Minibinder variants against a Chloroflexota histidine phosphatase family protein

Target sequence: MGKWYLVRHGESEWNQEGRILGHADVGLSELGRRQVELLSTRMAGESIDAAYSSDLSRAVDTATGTLGERDVPLITDPDLREFSYGEWEGLTLQEVKEEDPVLFDARFTRGDNAFAAPGGETSEDILKRVQHFVKGVEERHSPDEDLLIVGHGGSMRALALCLLDLTDESMWKLRMSNASVSIISNHSRGRVLELWNDTHHLVGIDER

Starting binder: GKAEVERLEAEIAKLAKQASALVKEFLAKKDKASPSELEAIKKRKAKLTKEYSKHRTIVDKKEGPPLSEYLAEEAANQ

Here is the predicted structure of the unmutated complex.
């Protein structure tokens, strides 16, 4: 019975500024780096046989920090990237709301999976590439191996849906916080959600 | 009542689909179209936005706000 540890990257500079990231390669903020330190401590006692992350620097740096001194190589995979947000990348939420209020409402306020940012990805698009990632991992690893997988809010939700055989109707029912830990375990009859969006290691971070 | 909310939700979905198509048209034409063609697209977008907003206001008064705080916070914290 192996465990898949799903981790969303620590806070980025554009998270701090309220700007849409998507595929933009923006790094961790100062707070994000502190989150990764606490995450590393939280994960220090966990068994990890292999590690994957999105190839975006915020995910790579989070994965590297989480692994710590472990002799486990990190494999990056662009299939774990966040939603592409196309024309909205780099804009603040307020800027998007002013420019495309109907699409903003449909996508962000109502959570309608049929809609994407202009030039960006739908839920179907991100699910397809995450399914491709899962298939590749299953070909390379036994279900008894413990895996670390570091990505983004959208891609980690998509990964959980794929692993649990859920549809995208459930995507926005799942909170996914920066530097959170979620655990899905493998069993002979399927997968089980063991832990979701655990942020206990982050308690008190803003008091320092 | 409930039948009115269901009708308005269908109209909202229809208008959102039209808005998506209109944005795609704008992106496809923005480097090629005349200023008057681009202005016509912007005018259609503004009209559609106004109609959409009317329906959303009525639904929100009857049903309360959607999960906007949760999803908007998530978008900012990608």
């Amino acid at each position: 019975m192996g465990k898949w540890y799903l981790v969303r990257h620590g806070e980025s500079e554009w998270n701090q500024e309220g700007r849409i990231l998507g595929h933009a390669d923006v790094g961790l903020s100062e707070l994000g780096r502190r989150q990764v330190e606490l995450l590393s401590t939280r994960m220090a006692g966990e068994s990890i046989d292999a590690a994957y992350s999105s190839d975006l620097s915020r995910a790579v740096d989070t994965a590297t920090g989480t692994l710590g001194e472990r002799d486990v190589p990190l494999i990056t995979d662009p299939d774990l990237r966040e939603f592409s947000y196309g024309e909205w990348e780099g804009l603040t939420l307020q800027e998007v709301k002013e420019e495309d209020p109907v699409l903003f409402d449909a996508r962000f306020t109502r959570g309608d999976n049929a809609f994407a940012a202009p030039g960006g990805e739908t839920s179907e698009d991100i699910l397809k590439r995450v399914q491709h990632f899962v298939k590749g991992v299953e070909e390379r690893h036994s279900p008894d191996e413990d895996l670390l997988i570091v990505g983004h809010g959208g891609s980690m939700r998509a990964l959980a849906l794929c692993l649990l055989d859920l549809t995208d109707e459930s995507m926005w029912k799942l909170r996914m916080s920066n530097a959170s830990v979620s655990i899905i375990s493998n069993h002979s009859r399927g997968r089980v959600l063991e832990l979701w969006n655990d942020t206990h290691h982050l308690v008190g971070i803003d008091e320092r | 009542g409930k039948a009115e909310v269901e009708r308005l939700e269908a109209e909202i979905a229809k208008l959102a689909k039209q808005a998506s198509a209109l944005v795609k048209e704008f992106l496809a034409k923005k480097d090629k179209a005349s200023p008057s063609e681009l202005e016509a697209i912007k005018k259609r977008k503004a009209k559609l936005t106004k109609e959409y907003s009317k329906h959303r206001t009525i639904v929100d008064k009857k049903e309360g706000p959607p999960l906007s705080e949760y999803l908007a916070e998530e978008a900012a914290n990608q």

All structures and changes in binding described here are computational predictions, and none was confirmed by measurement.

1. The V23L/L27A/L71I mutant showed a large decrease in predicted affinity relative to the starting binder, which remained the reference. In binder helix 1, Leu23 packed against target Leu103 and Pro118 as valine had, but Ala27 only grazed Glu87 and Pro118, where leucine had made full contact. In helix 3, Ile71 scarcely reached target Phe108 and Trp172, the aromatic partners of Leu71. The binder shifted, gaining a salt bridge from its Lys24 to target Asp125 while its Glu9 and Ile12 left target Arg110. Looser packing may explain the decrease, though no single change could be blamed.

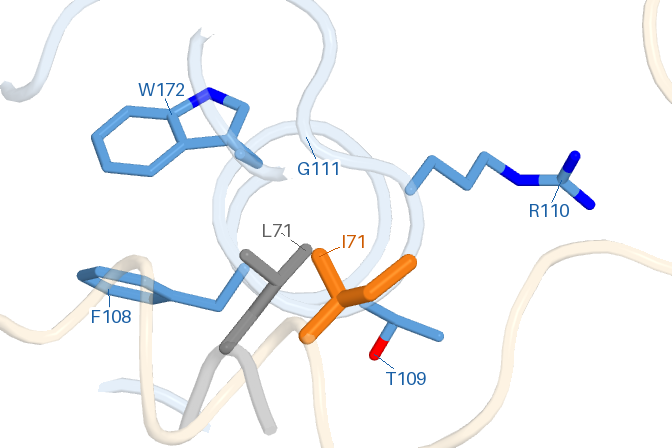
L71I near target Phe108, Thr109 and Trp172, with the old side chain in gray, the new one in orange and target residues in blue. Throughout, dashed lines are the polar contacts of just the one model drawn; only those that persist from model to model count as bonds in the text.

2. With S20N/R56E/A75S, the modelled interaction became much weaker. The mutant could not be placed reliably on the target, so its contacts were unknown. In the reference, binder Ser20 lay against target Phe115, Ala75 lay against Leu93 and Phe108, and Arg56 in helix 2 formed a salt bridge with Asp105. A glutamate facing that aspartate and a hydroxyl on a hydrophobic surface could both be unfavorable, but their effects were not separated.

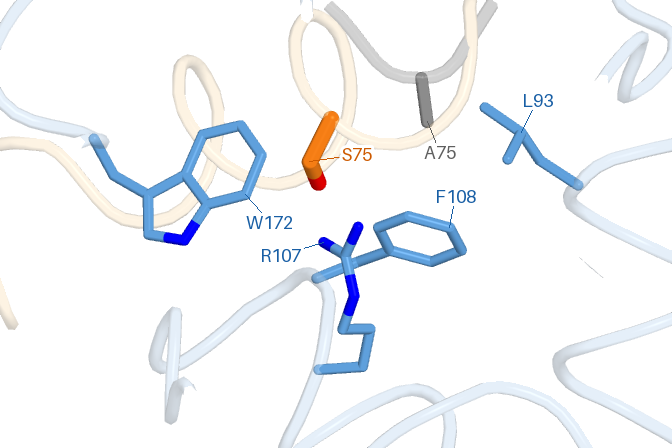
A75S overlaid on the reference pose, with target Leu93, Phe108 and Trp172.

3. R56Q alone decreased predicted affinity. Binder Arg56 had paired with target Asp105 while sitting close to the like charge of Arg110. The neutral Gln56 still packed against Arg110 but gave up the salt bridge. Binder Asp60 now paired with Arg110, whereas Glu9 and Ile12 lost hold of it. In this background, relief from the repulsion apparently did not make up for the lost contacts.

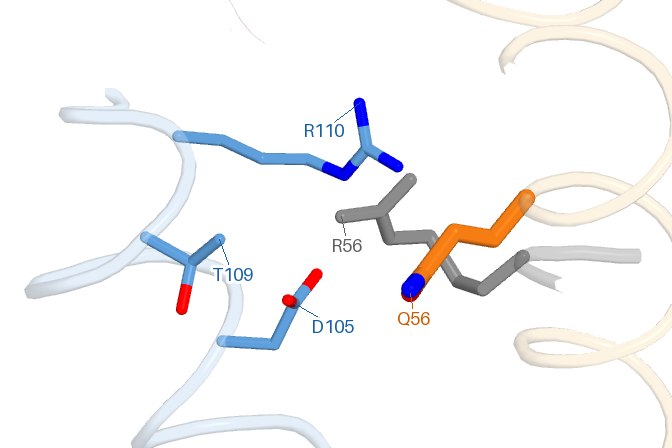
R56Q with target Asp105, Thr109 and Arg110.

4. The modelled interaction weakened with E9R/A75G/Q78E. Binder Glu9 had formed a salt bridge with target Arg110, and arginine in its place found no lasting partner. Gly75, lacking alanine's methyl group, made only glancing contact with target Ile20 and Phe108. At the binder's C-terminus, Glu78 lost the hydrogen bonds that Gln78 had made to target His9, Leu21 and Gly22. It gained a salt bridge with Arg157 but also sat near the negative charge of Glu82. Any of these changes could have contributed.

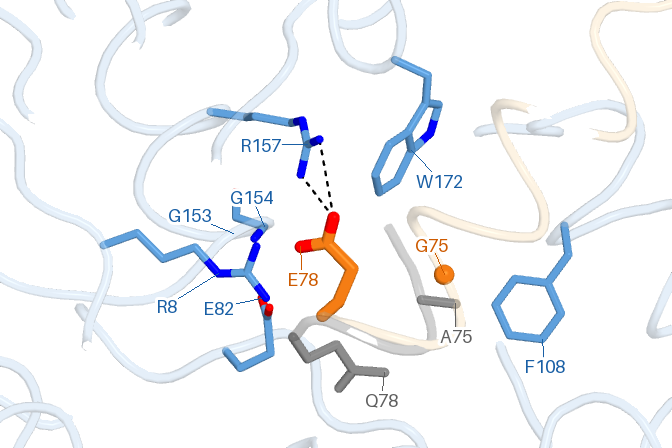
Q78E and A75G with target Arg8, Glu82, Phe108, Arg157 and Trp172.

5. Predicted affinity increased with S53F, and this mutant became the reference. Ser53, in binder helix 2, had made no persistent contact with the target. Phenylalanine reached across to target Pro101, Val102 and Asp105, beside the surface already covered by binder Thr49 and Tyr52. The ring probably helped by burying more of the nonpolar proline and valine side chains, which serine was too short to reach.

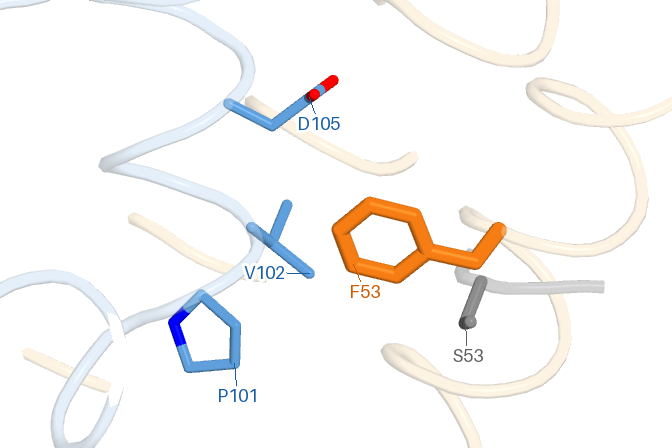
S53F with target Pro101, Val102 and Asp105.

6. Y52K made the modelled interaction far weaker. Binder Tyr52 had packed against target Val102 and Asp105 and also hydrogen-bonded to Asp105. With lysine there, no dependable binding pose emerged. Although lysine could in principle pair with the aspartate, the result suggested that this site depended on tyrosine's combination of a broad, rigid ring and a hydroxyl group.

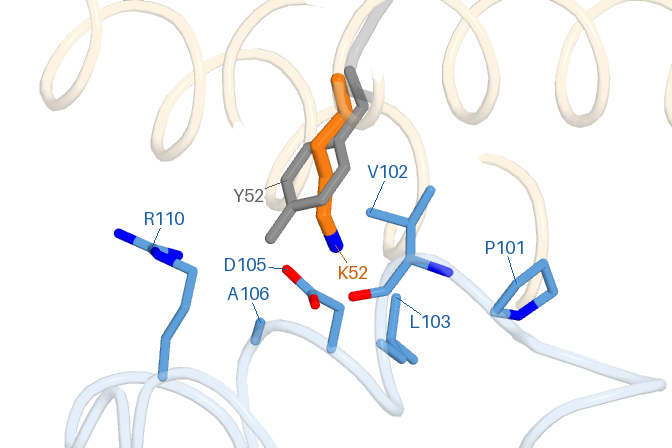
Y52K overlaid on the reference pose, with target Val102, Asp105 and Arg110.

7. L27K left predicted affinity about the same and was not kept. In the reference, binder Leu27 rested against target Pro118. Lysine instead lay along target Glu87 and formed a salt bridge with it. Elsewhere, binder Ala16 and Ser20 lost contact with target Phe115, and Leu71 with Trp172. The new charge pair may simply have offset the lost packing.

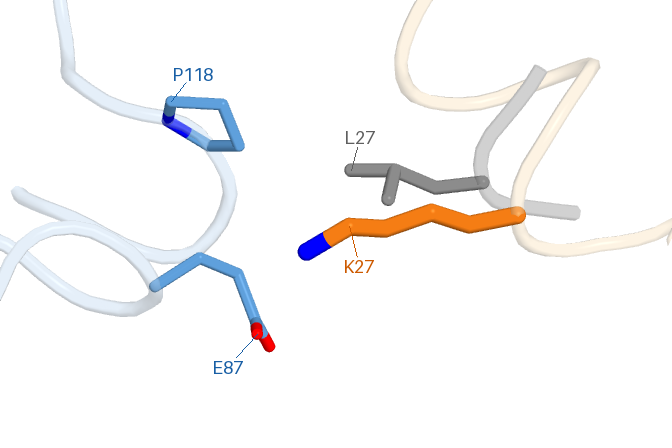
L27K with target Glu87 and Pro118.

8. For A75L, the modelled interaction was essentially unchanged, and the reference stayed. Ala75 in binder helix 3 had touched target Phe108, and the longer leucine reached Trp172 as well. However, the neighboring binder Leu71 came off Phe108, so the two leucines may have been sharing one aromatic surface. New contacts from binder Asp60 and Pro66 to target Arg110, and from Ser68 to the Thr109 backbone, brought no net benefit.

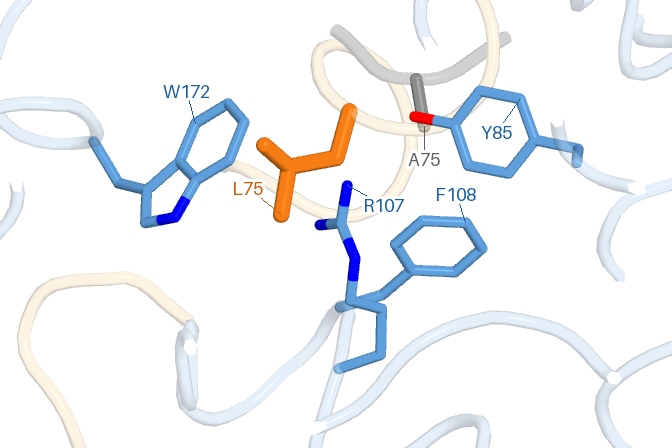
A75L with target Tyr85, Phe108 and Trp172.

9. Q78N had no appreciable effect on predicted affinity and was not carried forward. The shorter amide at the binder's C-terminus kept the backbone hydrogen bond to target His9 and the packing against Glu82. It bonded to the backbone of target Leu21 in place of Gly22 and no longer touched Tyr85. Either neutral amide seemed able to serve in this polar pocket.

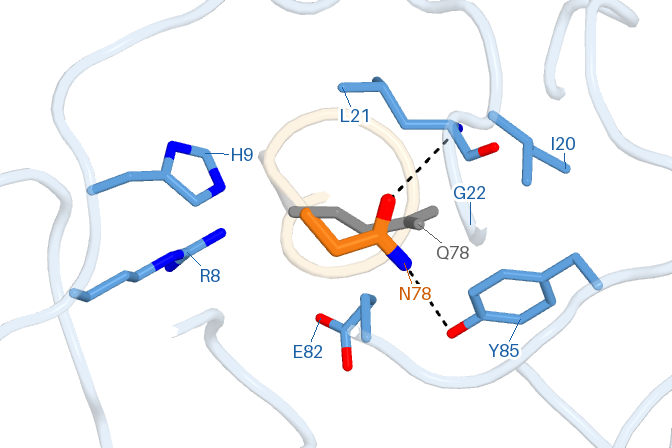
Q78N with target His9, Leu21, Gly22, Glu82 and Tyr85.

10. Predicted affinity decreased sharply for I12Y/Y52E/A76L. The mutant had no well-defined position on the target. In the reference, binder Ile12 packed against target Arg110, while Ala76 touched Leu93 and hydrogen-bonded through its backbone to Asn15. Y52E removed the ring from target Val102 and would have brought a negative charge toward Asp105. Given mutant 6, losing Tyr52 was a likely cause, although the bulkier residues at 12 and 76 could also have mattered.

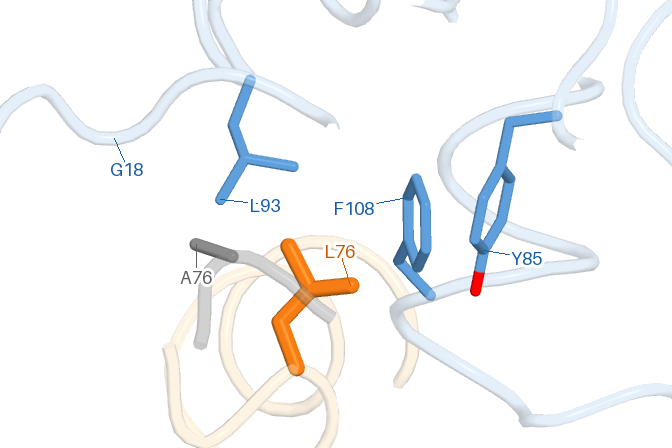
A76L overlaid on the reference pose, with target Gly18, Tyr85, Leu93 and Phe108.

11. L67V/A76Q/Q78H gave a modelled interaction about as strong as that of the reference, which was retained. Binder position 67, in the loop before helix 3, only brushed the target as either leucine or valine. Gln76 packed against target Gly18 and Leu93 but lacked alanine's backbone hydrogen bond to Asn15. His78 kept none of glutamine's contacts, and binder Glu74 lost its salt bridge with target Arg175, while Asp60 and Pro66 engaged Arg110. Unless those gains compensated, the C-terminal contacts contributed less than their appearance suggested.

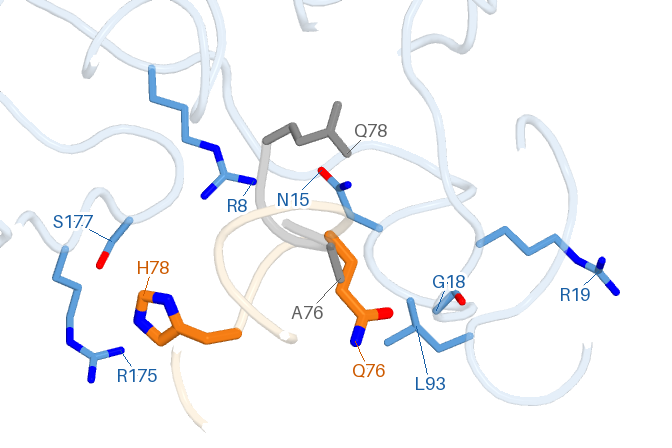
Q78H and A76Q, with the earlier binder overlaid on the new pose, near target Asn15, Gly18 and Leu93.

12. Predicted affinity held roughly level with K45T, and the change was not adopted. Lys45 in binder helix 2 had formed a salt bridge with target Asp100 and a hydrogen bond to the Glu99 backbone. The short threonine made neither. These bonds presumably added little, as is common when charged groups can be satisfied just as well by water.

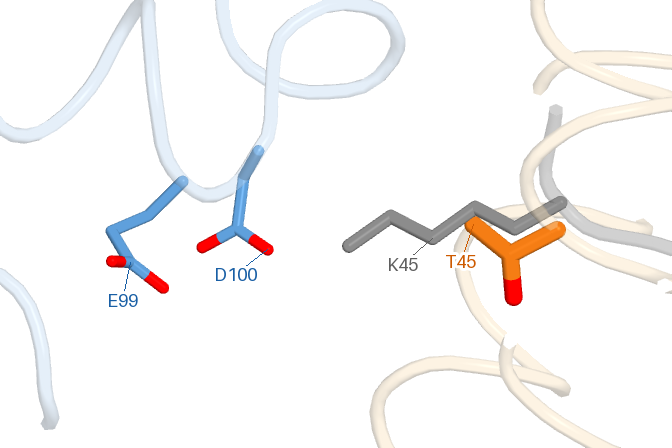
K45T with target Glu99 and Asp100.

13. Y70W neither strengthened nor weakened the modelled interaction appreciably, so the reference stood. Tyr70 in binder helix 3 had packed against target Arg175 and hydrogen-bonded to the backbones of Leu174 and Arg175. Tryptophan kept only the packing. Binder Ala72 replaced Leu71 against target Phe108, and Ser68 left Thr109. The tyrosine hydroxyl thus appeared dispensable, at least with another aromatic ring in place.

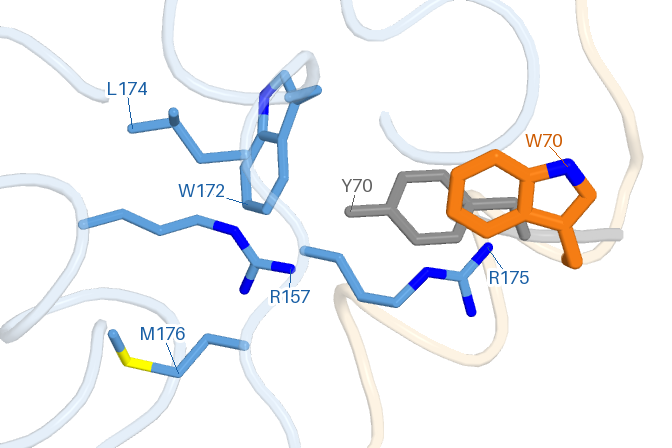
Y70W with target Arg157, Leu174 and Arg175.

14. A large decrease in predicted affinity followed Y52R/F53I/Q78F. No trustworthy pose was obtained. The mutant had lost both helix 2 rings that covered target Pro101, Val102 and Asp105, along with the C-terminal amide that bonded to the target Gly22 backbone. The changes were not separated, but the result matched the other replacements of binder Tyr52, whether positively or negatively charged.

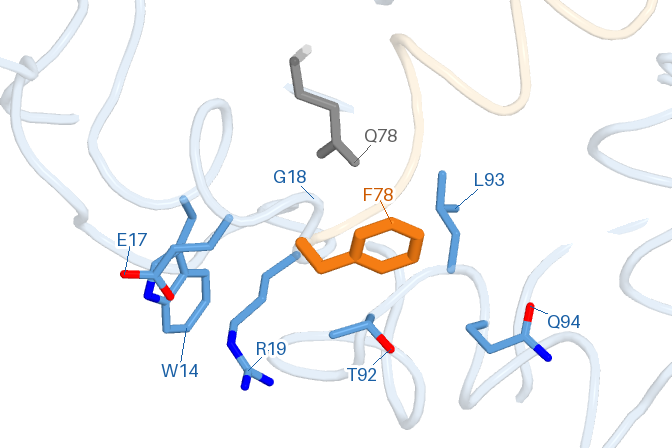
Q78F overlaid on the reference pose, with target Trp14, Gly18, Arg19 and Leu93.

15. The modelled interaction was much weaker for F53S/R56Q/P66A. Returning binder position 53 to serine removed the packing against target Pro101, Val102 and Asp105. Gln56 hydrogen-bonded to target Arg110 but lacked arginine's salt bridge with Asp105, and Ala66 in the binder loop hardly reached Thr109, on which proline had rested. The decrease was consistent with mutants 3 and 5, although the share due to each change was unknown.

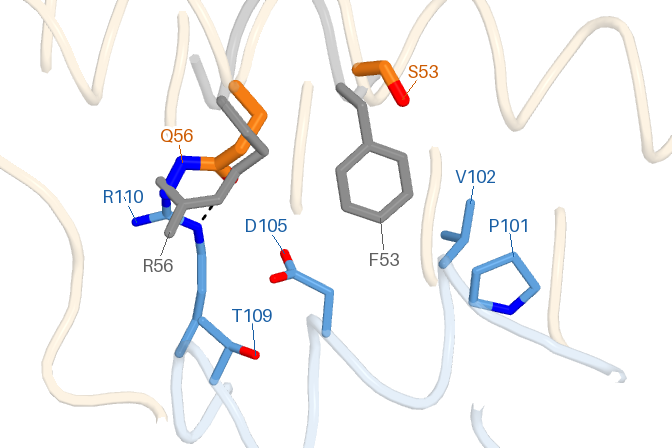
R56Q and F53S with target Pro101, Val102, Asp105 and Arg110.

16. K17Y/R56Q/E74N increased predicted affinity and became the reference. In binder helix 1, Tyr17 packed against target Phe115 as lysine had, now placing one aromatic ring against another. Gln56 gave up the Asp105 salt bridge but hydrogen-bonded to target Arg110, which binder Asp60 and Pro66 also engaged. Asn74 exchanged glutamate's salt bridges with target Arg157 and Arg175 for a backbone hydrogen bond to Arg157. Binder Ala75 gained contact with target Trp172, while Ser20 left Phe115 and Leu71 left Phe108. No single change could be credited. R56Q had been unfavorable alone, and the Asp60 salt bridge had also appeared in mutants that did not improve, so the contacts explained the gain only in part.

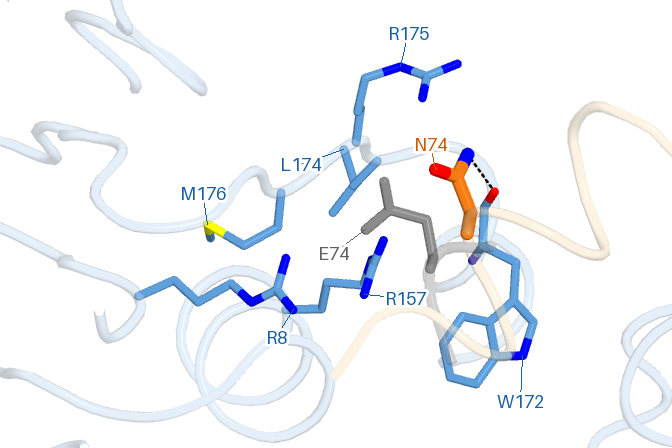
E74N with target Arg8, Arg157 and Arg175.

Mutant 16 was the best design overall. It carried K17Y/S53F/R56Q/E74N relative to the starting binder and had higher predicted affinity, with a confidently modelled interface.

Final binder: GKAEVERLEAEIAKLAYQASALVKEFLAKKDKASPSELEAIKKRKAKLTKEYFKHQTIVDKKEGPPLSEYLAENAANQ

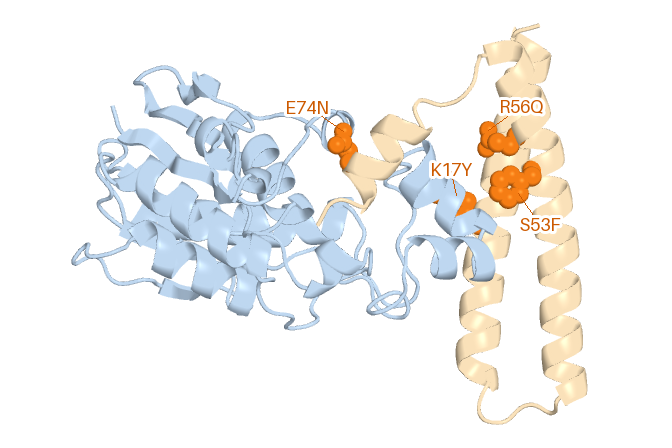
The whole final complex, with the target in pale blue, the binder in pale orange and side chains that differ from the start as orange spheres.

Against this target, the predictions most clearly favored aromatic side chains on binder helix 2 over target Pro101, Val102 and Asp105: tyrosine at 52 and phenylalanine at 53. They also supported keeping nonpolar contact on either side, with binder Ala16, Tyr17 and Val23 against target Phe115, Leu103 and Pro118, and binder Leu71 and Ala75 against target Phe108 and Trp172, though the evidence came mostly from combined changes. Near target Arg110, the best design used binder Gln56, Asp60 and Pro66, but glutamine at 56 was favored only together with K17Y/E74N. Binder positions 27, 45, 70 and 78 tolerated the single substitutions tried, and neither adding a salt bridge at 27 nor removing one at 45 mattered much. The predictions argued against a charged residue at 52 or a return to serine at 53 and, less certainly, against trimming the hydrophobic contacts or placing acidic side chains near target Asp105 and Glu82.